Student: The target is a bacterial gamma-glutamylcyclotransferase: MADLLYFTFGSNMLQSQMRVRCPDARFRTTVRVDGYELCFPMISFTRGGMGVASIRHNKDAYVEGVVYEMTEDDFARMDRYENEGTKYRRANIKISGLEGVETYFSRLDDGHHYPPSEEYLNAVIQGATEHGLSEEYLQSLHQFRHKDGE

The starting binder is: DSEFLEKVEDLFDKFENELKEVILDKFKSGEKSEEENEKFEKEVKKVIKKYSEKFMKLSEKNGLFEDAVKKFKSIIRVVKKFVKKHA

Predicted structure:
């Protein structure tokens, strides 16, 4: 069965948010993806300079997240939410045991870290908690809280 | 009026998108010369001017003036800090 699959590692793990953005999407599974790290490399000028989530290659790291089964209409909706082609780019990601999984990568990664807002990070953590991601990963998310000089 | 609020959000999204294209072009070049920094600043100023004009027209016609102006000024402030950090 060749489904359209979407991997999320950010606030789209929050079920209430995802239900609004992609009403026909269905939860498929949680996954751990080795060789990537969660990062906040892209500044949002419209949201006070906070960082928005992406992933980047790191052979010594991993990211956990959720895979959804998508309709074509849901991907079109998500492309608009993610401003595909300007802010993010949709591309394949290799996930063991699954075929044709896509995710959104930021188009900007200048090596800087832009702290996410508390609200945005809480949405990521709540989504991760709702899906029962590992305790080790959940603890790691708290490292992104902005406590160092704002 | 929800249609007006959508137009404001759409304008701010377009403003950010154009700014990020200028930033993307600078980072893809990889050049860090003083001349490239001056070009970058000039291009950012052009985008700010363009969207300042569009925003003023939208605000005058629709009367949702004060909060939208504050948010627009906040965006510009963040952009200027970003440019200063990378110049």
């Amino acid at each position: 069965m060749a489904d359209l699959l979407y991997f999320t590692f950010g606030s789209n793990m929050l079920q209430s948010q995802m239900r609004v953005r992609c009403p026909d999407a269905r939860f498929r599974t949680t996954v751990r993806v080795d060789g990537y790290e969660l990062c906040f490399p892209m500044i949002s000028f419209t949201r006070g300079g906070m960082g928005v989530a992406s992933i980047r290659h790191n052979k010594d790291a991993y990211v956990e997240g959720v895979v959804y089964e998508m309709t074509e209409d849901d991907f079109a909706r998500m492309d608009r939410y993610e401003n595909e082609g300007t802010k993010y780019r949709r591309a394949n990601i290799k996930i063991s045991g699954l075929e044709g999984v896509e995710t959104y990568f930021s188009r900007l990664d200048d090596g800087h870290h832009y702290p996410p807002s508390e609200e945005y990070l809480n949405a990521v953590i709540q989504g991760a908690t709702e899906h029962g991601l590992s305790e080790e990963y959940l603890q790691s998310l708290h490292q992104f809280r902005h406590k160092d000089g704002e | 009026d929800s249609e007006f609020l959508e137009k404001v959000e759409d304008l701010f999204d377009k403003f950010e998108n154009e700014l990020k294209e200028v930033i993307l072009d600078k980072f893809k070049s990889g050049e860090k010369s003083e001349e490239e920094n001056e070009k970058f600043e000039k291009e950012v100023k052009k985008v700010i001017k363009k969207y300042s004009e569009k925003f003023m027209k939208l605000s005058e016609k629709n009367g949702l003036f004060e909060d939208a102006v504050k948010k627009f000024k906040s965006i510009i402030r963040v952009v200027k800090k970003f440019v200063k950090k990378h110049a």

Tutor: All structures and binding effects here are model predictions, so experiments might show something different.

Student: How does binding shift, if at all, with Ile75Leu and Phe82Arg?

Tutor: Predicted binding drops sharply, and no reliable pose emerges. Binder Ile75 lies against target Phe45 and Thr46, and binder Phe82 against target Ile43, Phe45 and Tyr114. Arginine probably suits that greasy patch poorly.

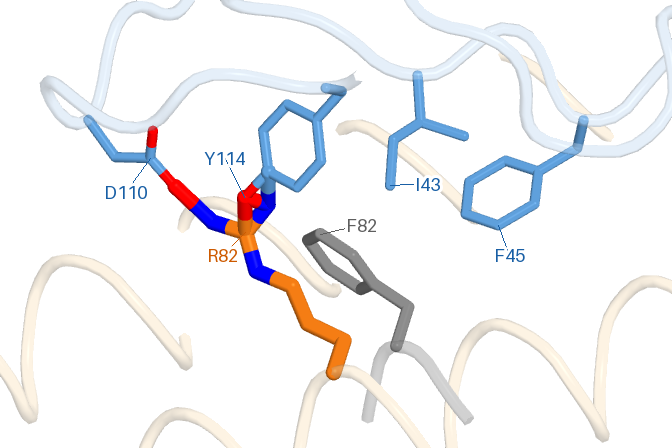
Phe82Arg near target Ile43, Phe45 and Tyr114, with the old side chain gray, the new orange and target residues blue. The close-ups each come from a single predicted structure, whose polar contacts are dashed; some don't hold up in repeat predictions, and the text doesn't count them.

Student: Do Phe12Gln and Val78Trp improve or spoil binding?

Tutor: They are predicted to spoil it badly, leaving the placement uncertain. Binder Phe12 only grazes target Thr46, but binder Val78 sits against target Phe45 and Gly48, where tryptophan may not fit.

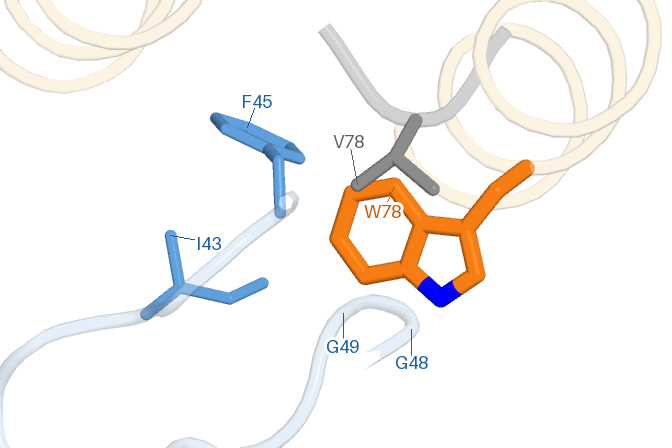
Val78Trp near target Phe45, Gly48 and Gly49.

Student: If we make Leu24Pro and Lys28Asp, do we lose affinity?

Tutor: Yes, predicted affinity plunges, with no dependable pose. Aspartate should relieve the repulsion between binder Lys28 and target Arg107. However, proline may distort the first helix where binder Leu24 meets target Arg107 and Leu108.

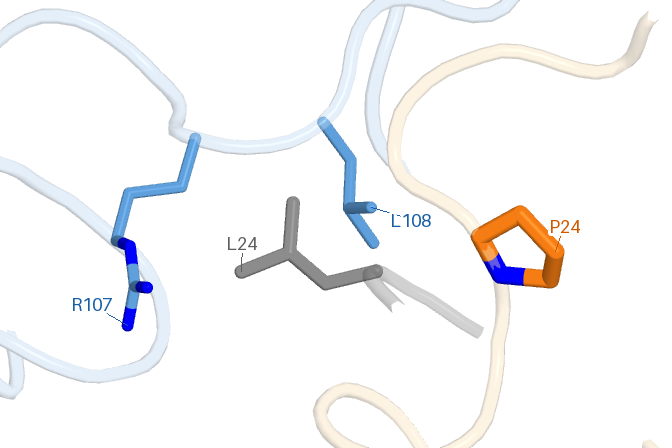
Leu24Pro beside target Arg107 and Leu108.

Student: Which way does binding move with Lys20Asp and Ile75Met?

Tutor: Strongly upward in the prediction, so this becomes the parent sequence. Binder Lys20 hydrogen-bonds to the backbone of target Ile43 and touches Phe45 and Leu108. Aspartate instead contacts target Met42 and forms a salt bridge with Lys87, while methionine keeps isoleucine's partners. The charge pairing plausibly helps, though neither mutation is tested alone.

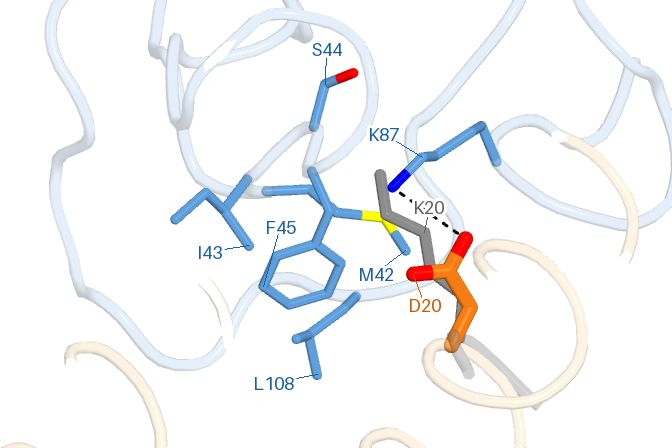
Lys20Asp near target Met42, Ile43 and Lys87.

Student: Do Glu16Ala, Asn17Val, Phe82Ile and His86Gln help or harm?

Tutor: They do great harm to modelled binding, and the pose shifts. Binder Glu16 hydrogen-bonds to target Ser44, Thr46 and the Phe45 backbone, and pairs with Lys87; alanine's side chain can do none of that. Valine loses target Thr86, isoleucine loses Tyr114, and glutamine gives up histidine's bonds to His112 and Tyr114.

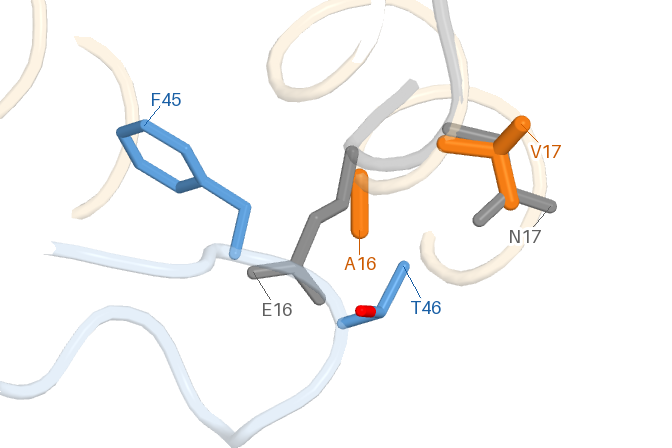
Glu16Ala and Asn17Val near target Phe45 and Thr46.

Student: Do Glu16Asp, Asn17Gln, Glu21Ala and Phe82Leu cost affinity?

Tutor: Yes, predicted affinity falls steeply. Aspartate keeps the bridge to target Lys87 but loses Ser44, and glutamine still touches target Thr86. Alanine removes a salt bridge to target Arg107, and leucine misses Ile43. These losses may add up.

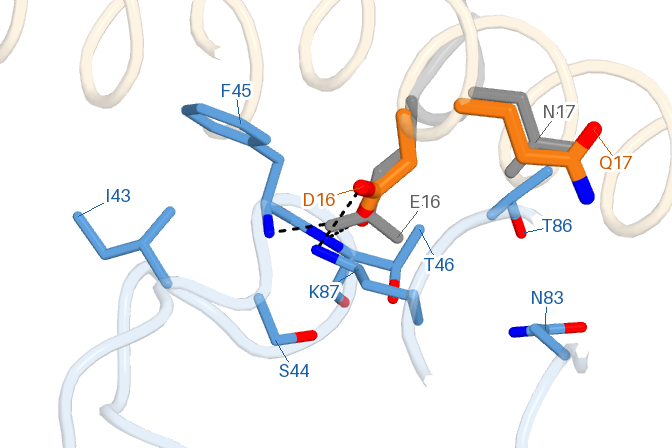
Glu16Asp and Asn17Gln near target Ser44, Thr86 and Lys87.

Student: How does binding shift with Val79Tyr and Phe82Tyr?

Tutor: Far downward, by prediction. Binder Tyr79 still touches target Phe45, but binder Tyr82 keeps only target Ile43, losing Phe45 and Tyr114. Two large rings a helical turn apart may crowd each other.

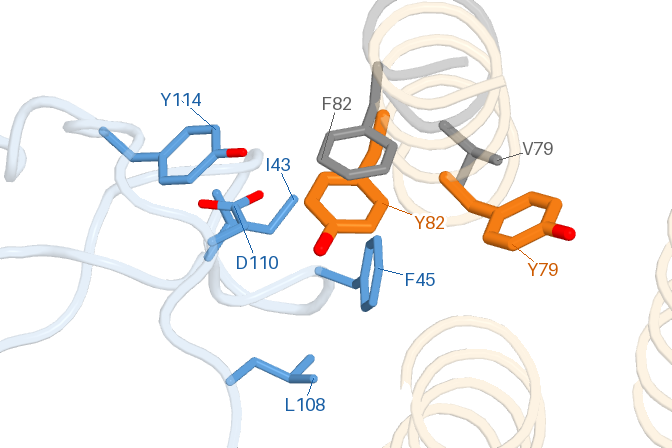
Val79Tyr and Phe82Tyr near target Ile43, Phe45 and Tyr114.

Student: Do Leu19Tyr, Glu21Tyr, Lys71His and Phe82Glu improve or spoil things?

Tutor: They severely spoil predicted binding, and the pose is unresolved. The mutant enlarges binder Leu19 against target Phe45, removes the acid facing target Arg107 and puts a charge at the greasy patch. Any could contribute; binder Lys71 only brushes target Thr46.

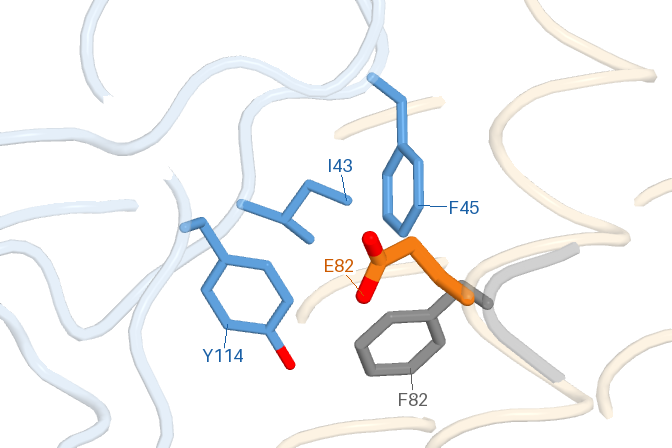
Phe82Glu near target Ile43, Phe45 and Tyr114.

Student: With Glu16Tyr, Leu24Ile, Lys71Leu and Val78Leu, do we lose affinity?

Tutor: Yes, a large loss is expected, with no trustworthy placement. Tyrosine cannot reproduce binder Glu16's salt bridge to target Lys87. Reshaping the side chains against target Leu108 and Phe45 may also matter.

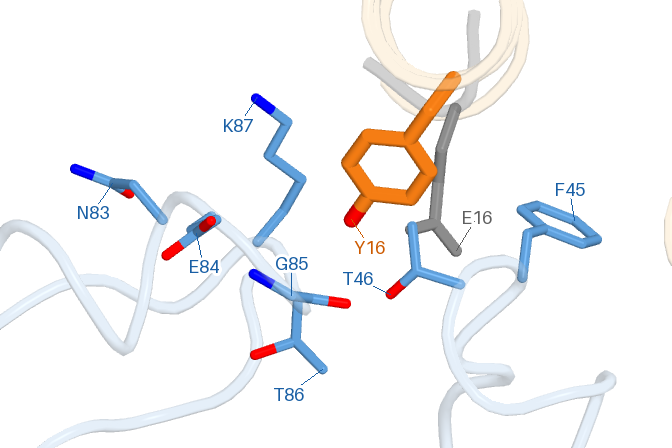
Glu16Tyr near target Phe45, Thr46 and Lys87.

Student: Does binding shift with Phe12Leu, Asn17Arg, Ile23Val and Phe27His?

Tutor: Predicted binding hardly moves, and the parent sequence stays. Leucine still grazes target Thr46, and arginine trades target Thr86 for a hydrogen bond to Asn83. Valine keeps target Phe45, while histidine keeps Leu108 and adds Asp110. These positions seem fairly tolerant.

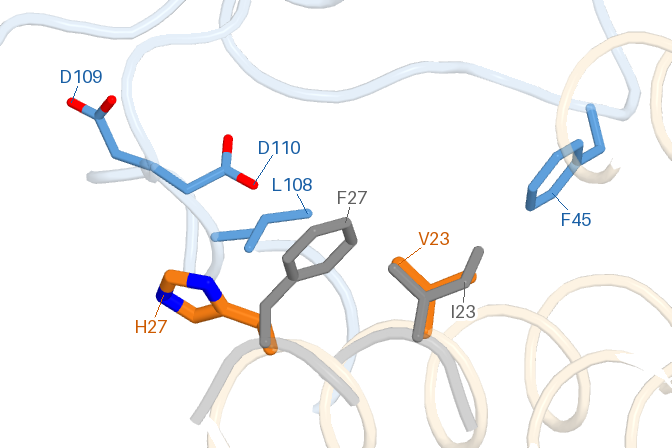
Ile23Val and Phe27His near target Phe45, Leu108 and Asp110.

Student: Are Asp20Asn and Met75Phe helpful or harmful?

Tutor: Very harmful to computed binding. Neutral asparagine loses the salt bridge and only skims target Lys87, while phenylalanine retains target Phe45 and Thr46. That suggests the charge matters, although the ring's bulk could too.

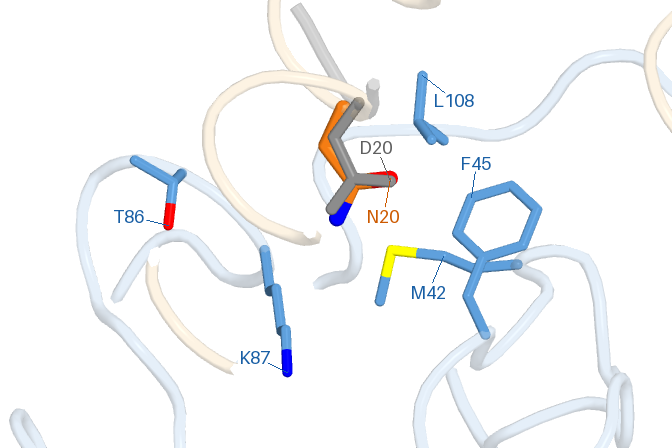
Asp20Asn near target Met42 and Lys87.

Student: Do we give up affinity with Glu16Val, Asp20Phe, Phe27Val and Phe82Asp?

Tutor: Yes, predicted affinity collapses, and no convincing pose remains. Both acids facing target Lys87 disappear, a smaller side chain faces target Leu108, and aspartate replaces the ring at the greasy patch.

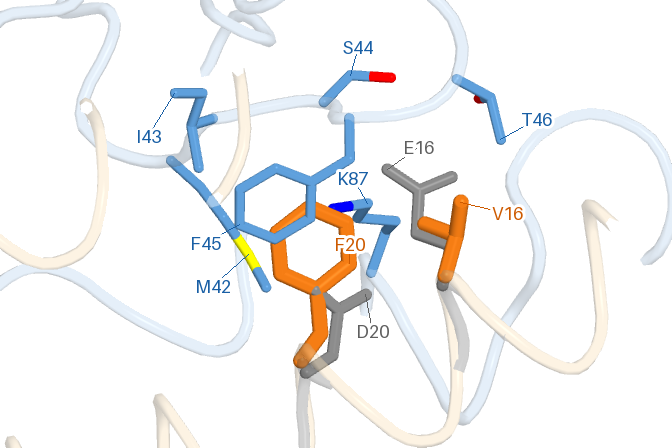
Glu16Val and Asp20Phe near target Phe45 and Lys87.

Student: Where does binding go with Glu21Asp, Val78Thr, Val79Ser and Phe82Arg?

Tutor: Steeply down in the model, without a settled pose. Aspartate shortens the acid facing target Arg107. The other mutations make the third helix polar where it covers target Phe45, probably weakening hydrophobic packing.

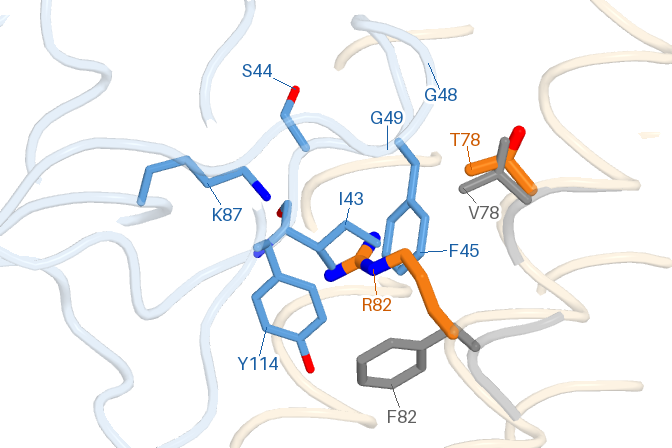
Val78Thr and Phe82Arg near target Ile43, Phe45 and Gly48.

Student: Do Leu24Glu and Phe27Glu improve or spoil binding?

Tutor: They are expected to spoil it greatly, and the placement is doubtful. Target Arg107 might welcome an acid, but both original side chains rest on target Leu108. Glutamates would cover it poorly and might repel target Asp110.

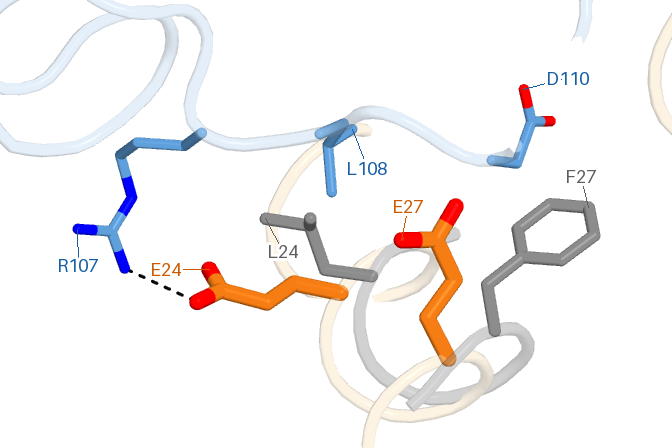
Leu24Glu and Phe27Glu near target Arg107, Leu108 and Asp110.

Student: If we make Leu24Phe and Val79Arg, does affinity fall?

Tutor: Yes, heavily in the prediction, and the binder sits differently. Phenylalanine keeps target Leu108 but leaves Arg107 for Met42, Ile43 and Phe45. Arginine still touches target Phe45. The original arrangement may lack room for these larger side chains.

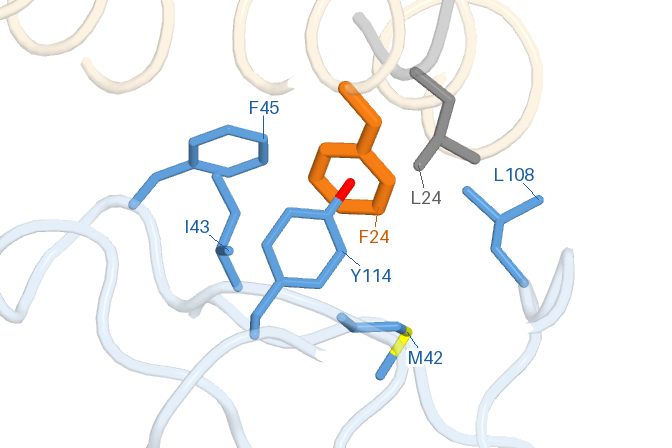
Leu24Phe near target Met42, Ile43, Phe45 and Leu108.

Student: How do Glu16Thr and Asp20Leu shift binding?

Tutor: Predicted binding shifts downward. Threonine keeps only contact with target Phe45, and leucine lies against target Lys87 and Arg107. That packing apparently cannot replace the lost hydrogen bonds and salt bridges.

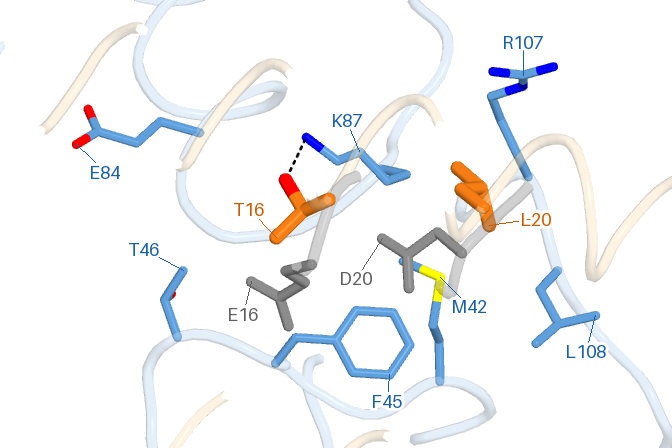
Glu16Thr and Asp20Leu near target Phe45, Lys87 and Arg107.

Student: Do Asn17Arg, Phe27Ile, Phe82Tyr and His86Asn help or hurt?

Tutor: They improve predicted binding, giving a new parent sequence. Arginine keeps target Thr86, isoleucine adds target Asp110 to Leu108, and asparagine keeps the bond to target His112 but not Tyr114. With valine still at binder position 79, tyrosine retains target Ile43, Phe45 and Tyr114, which fits the crowding idea. No single mutation can take the credit.

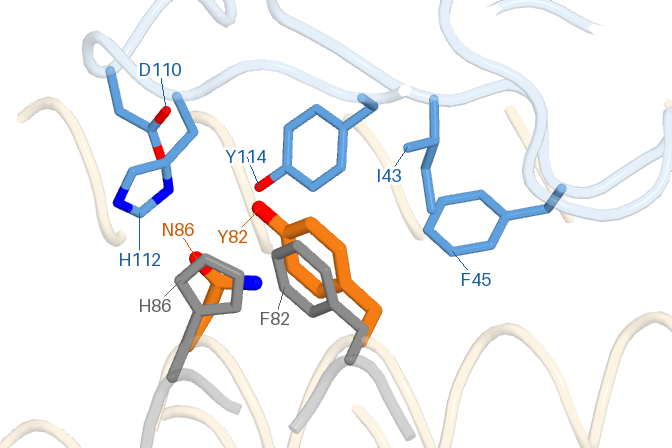
Phe82Tyr and His86Asn near target Ile43, His112 and Tyr114.

Student: Do we lose affinity with Glu36Ala and Val79Ala?

Tutor: No, we are predicted to gain it, and both carry forward. Binder position 36, on the second helix, has no steady target contact before or after. Binder Ala79 still touches target Phase45's ring, while binder Tyr82 loses that contact with Phe45. The contacts don't explain the gain.

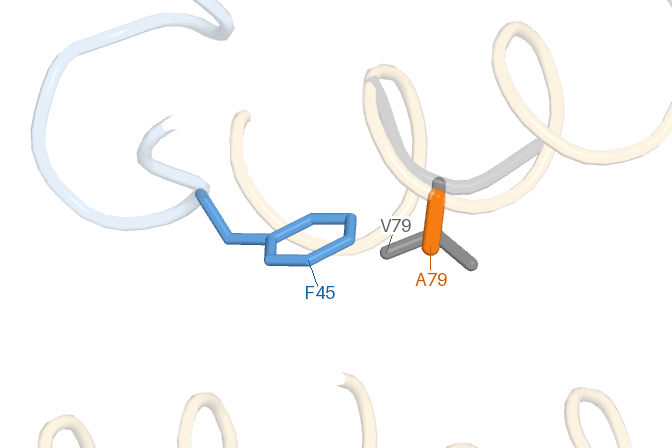
Val79Ala beside target Phe45.

Student: Which design comes out best?

Tutor: That last mutant, with a confidently modelled interface and far better predicted binding than the start. It carries Asn17Arg, Lys20Asp, Phe27Ile, Glu36Ala, Ile75Met, Val79Ala, Phe82Tyr and His86Asn.

Its sequence is: DSEFLEKVEDLFDKFERELDEVILDKIKSGEKSEEANEKFEKEVKKVIKKYSEKFMKLSEKNGLFEDAVKKFKSMIRVAKKYVKKNA

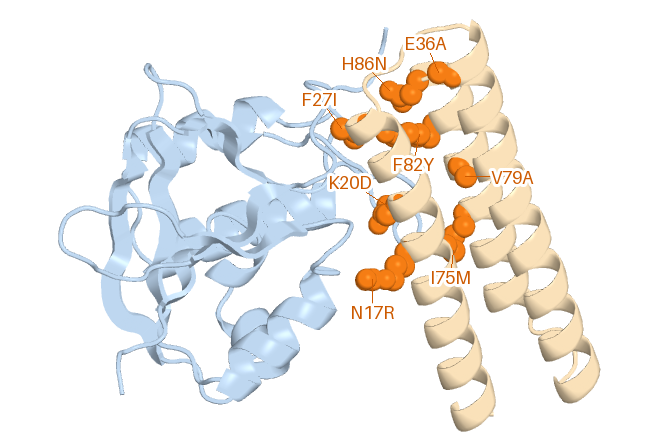
The final complex, with the target pale blue, the binder pale orange and changed side chains as orange spheres.

Student: What does this target want from a binder?

Tutor: The predictions favor two helices enclosing target Phe45 with nonpolar side chains: binder Leu19, Ile23, Met75, Val78 and a small residue at 79. They favor acids at binder 16 and 20 facing target Lys87, with Glu16 also hydrogen-bonding to the target's Phe45 backbone and Thr46. Binder Leu24 and an uncharged residue at 27 cover target Leu108. An aromatic ring at binder 82 meets target Ile43 and Tyr114, and a polar residue at 86 bonds to target His112.

Since every mutant combines changes, the cautions are inferences. The predictions disfavor removing those acids, charges at binder 24, 27 or 82, bulk at 78 or 79, and proline within the first helix.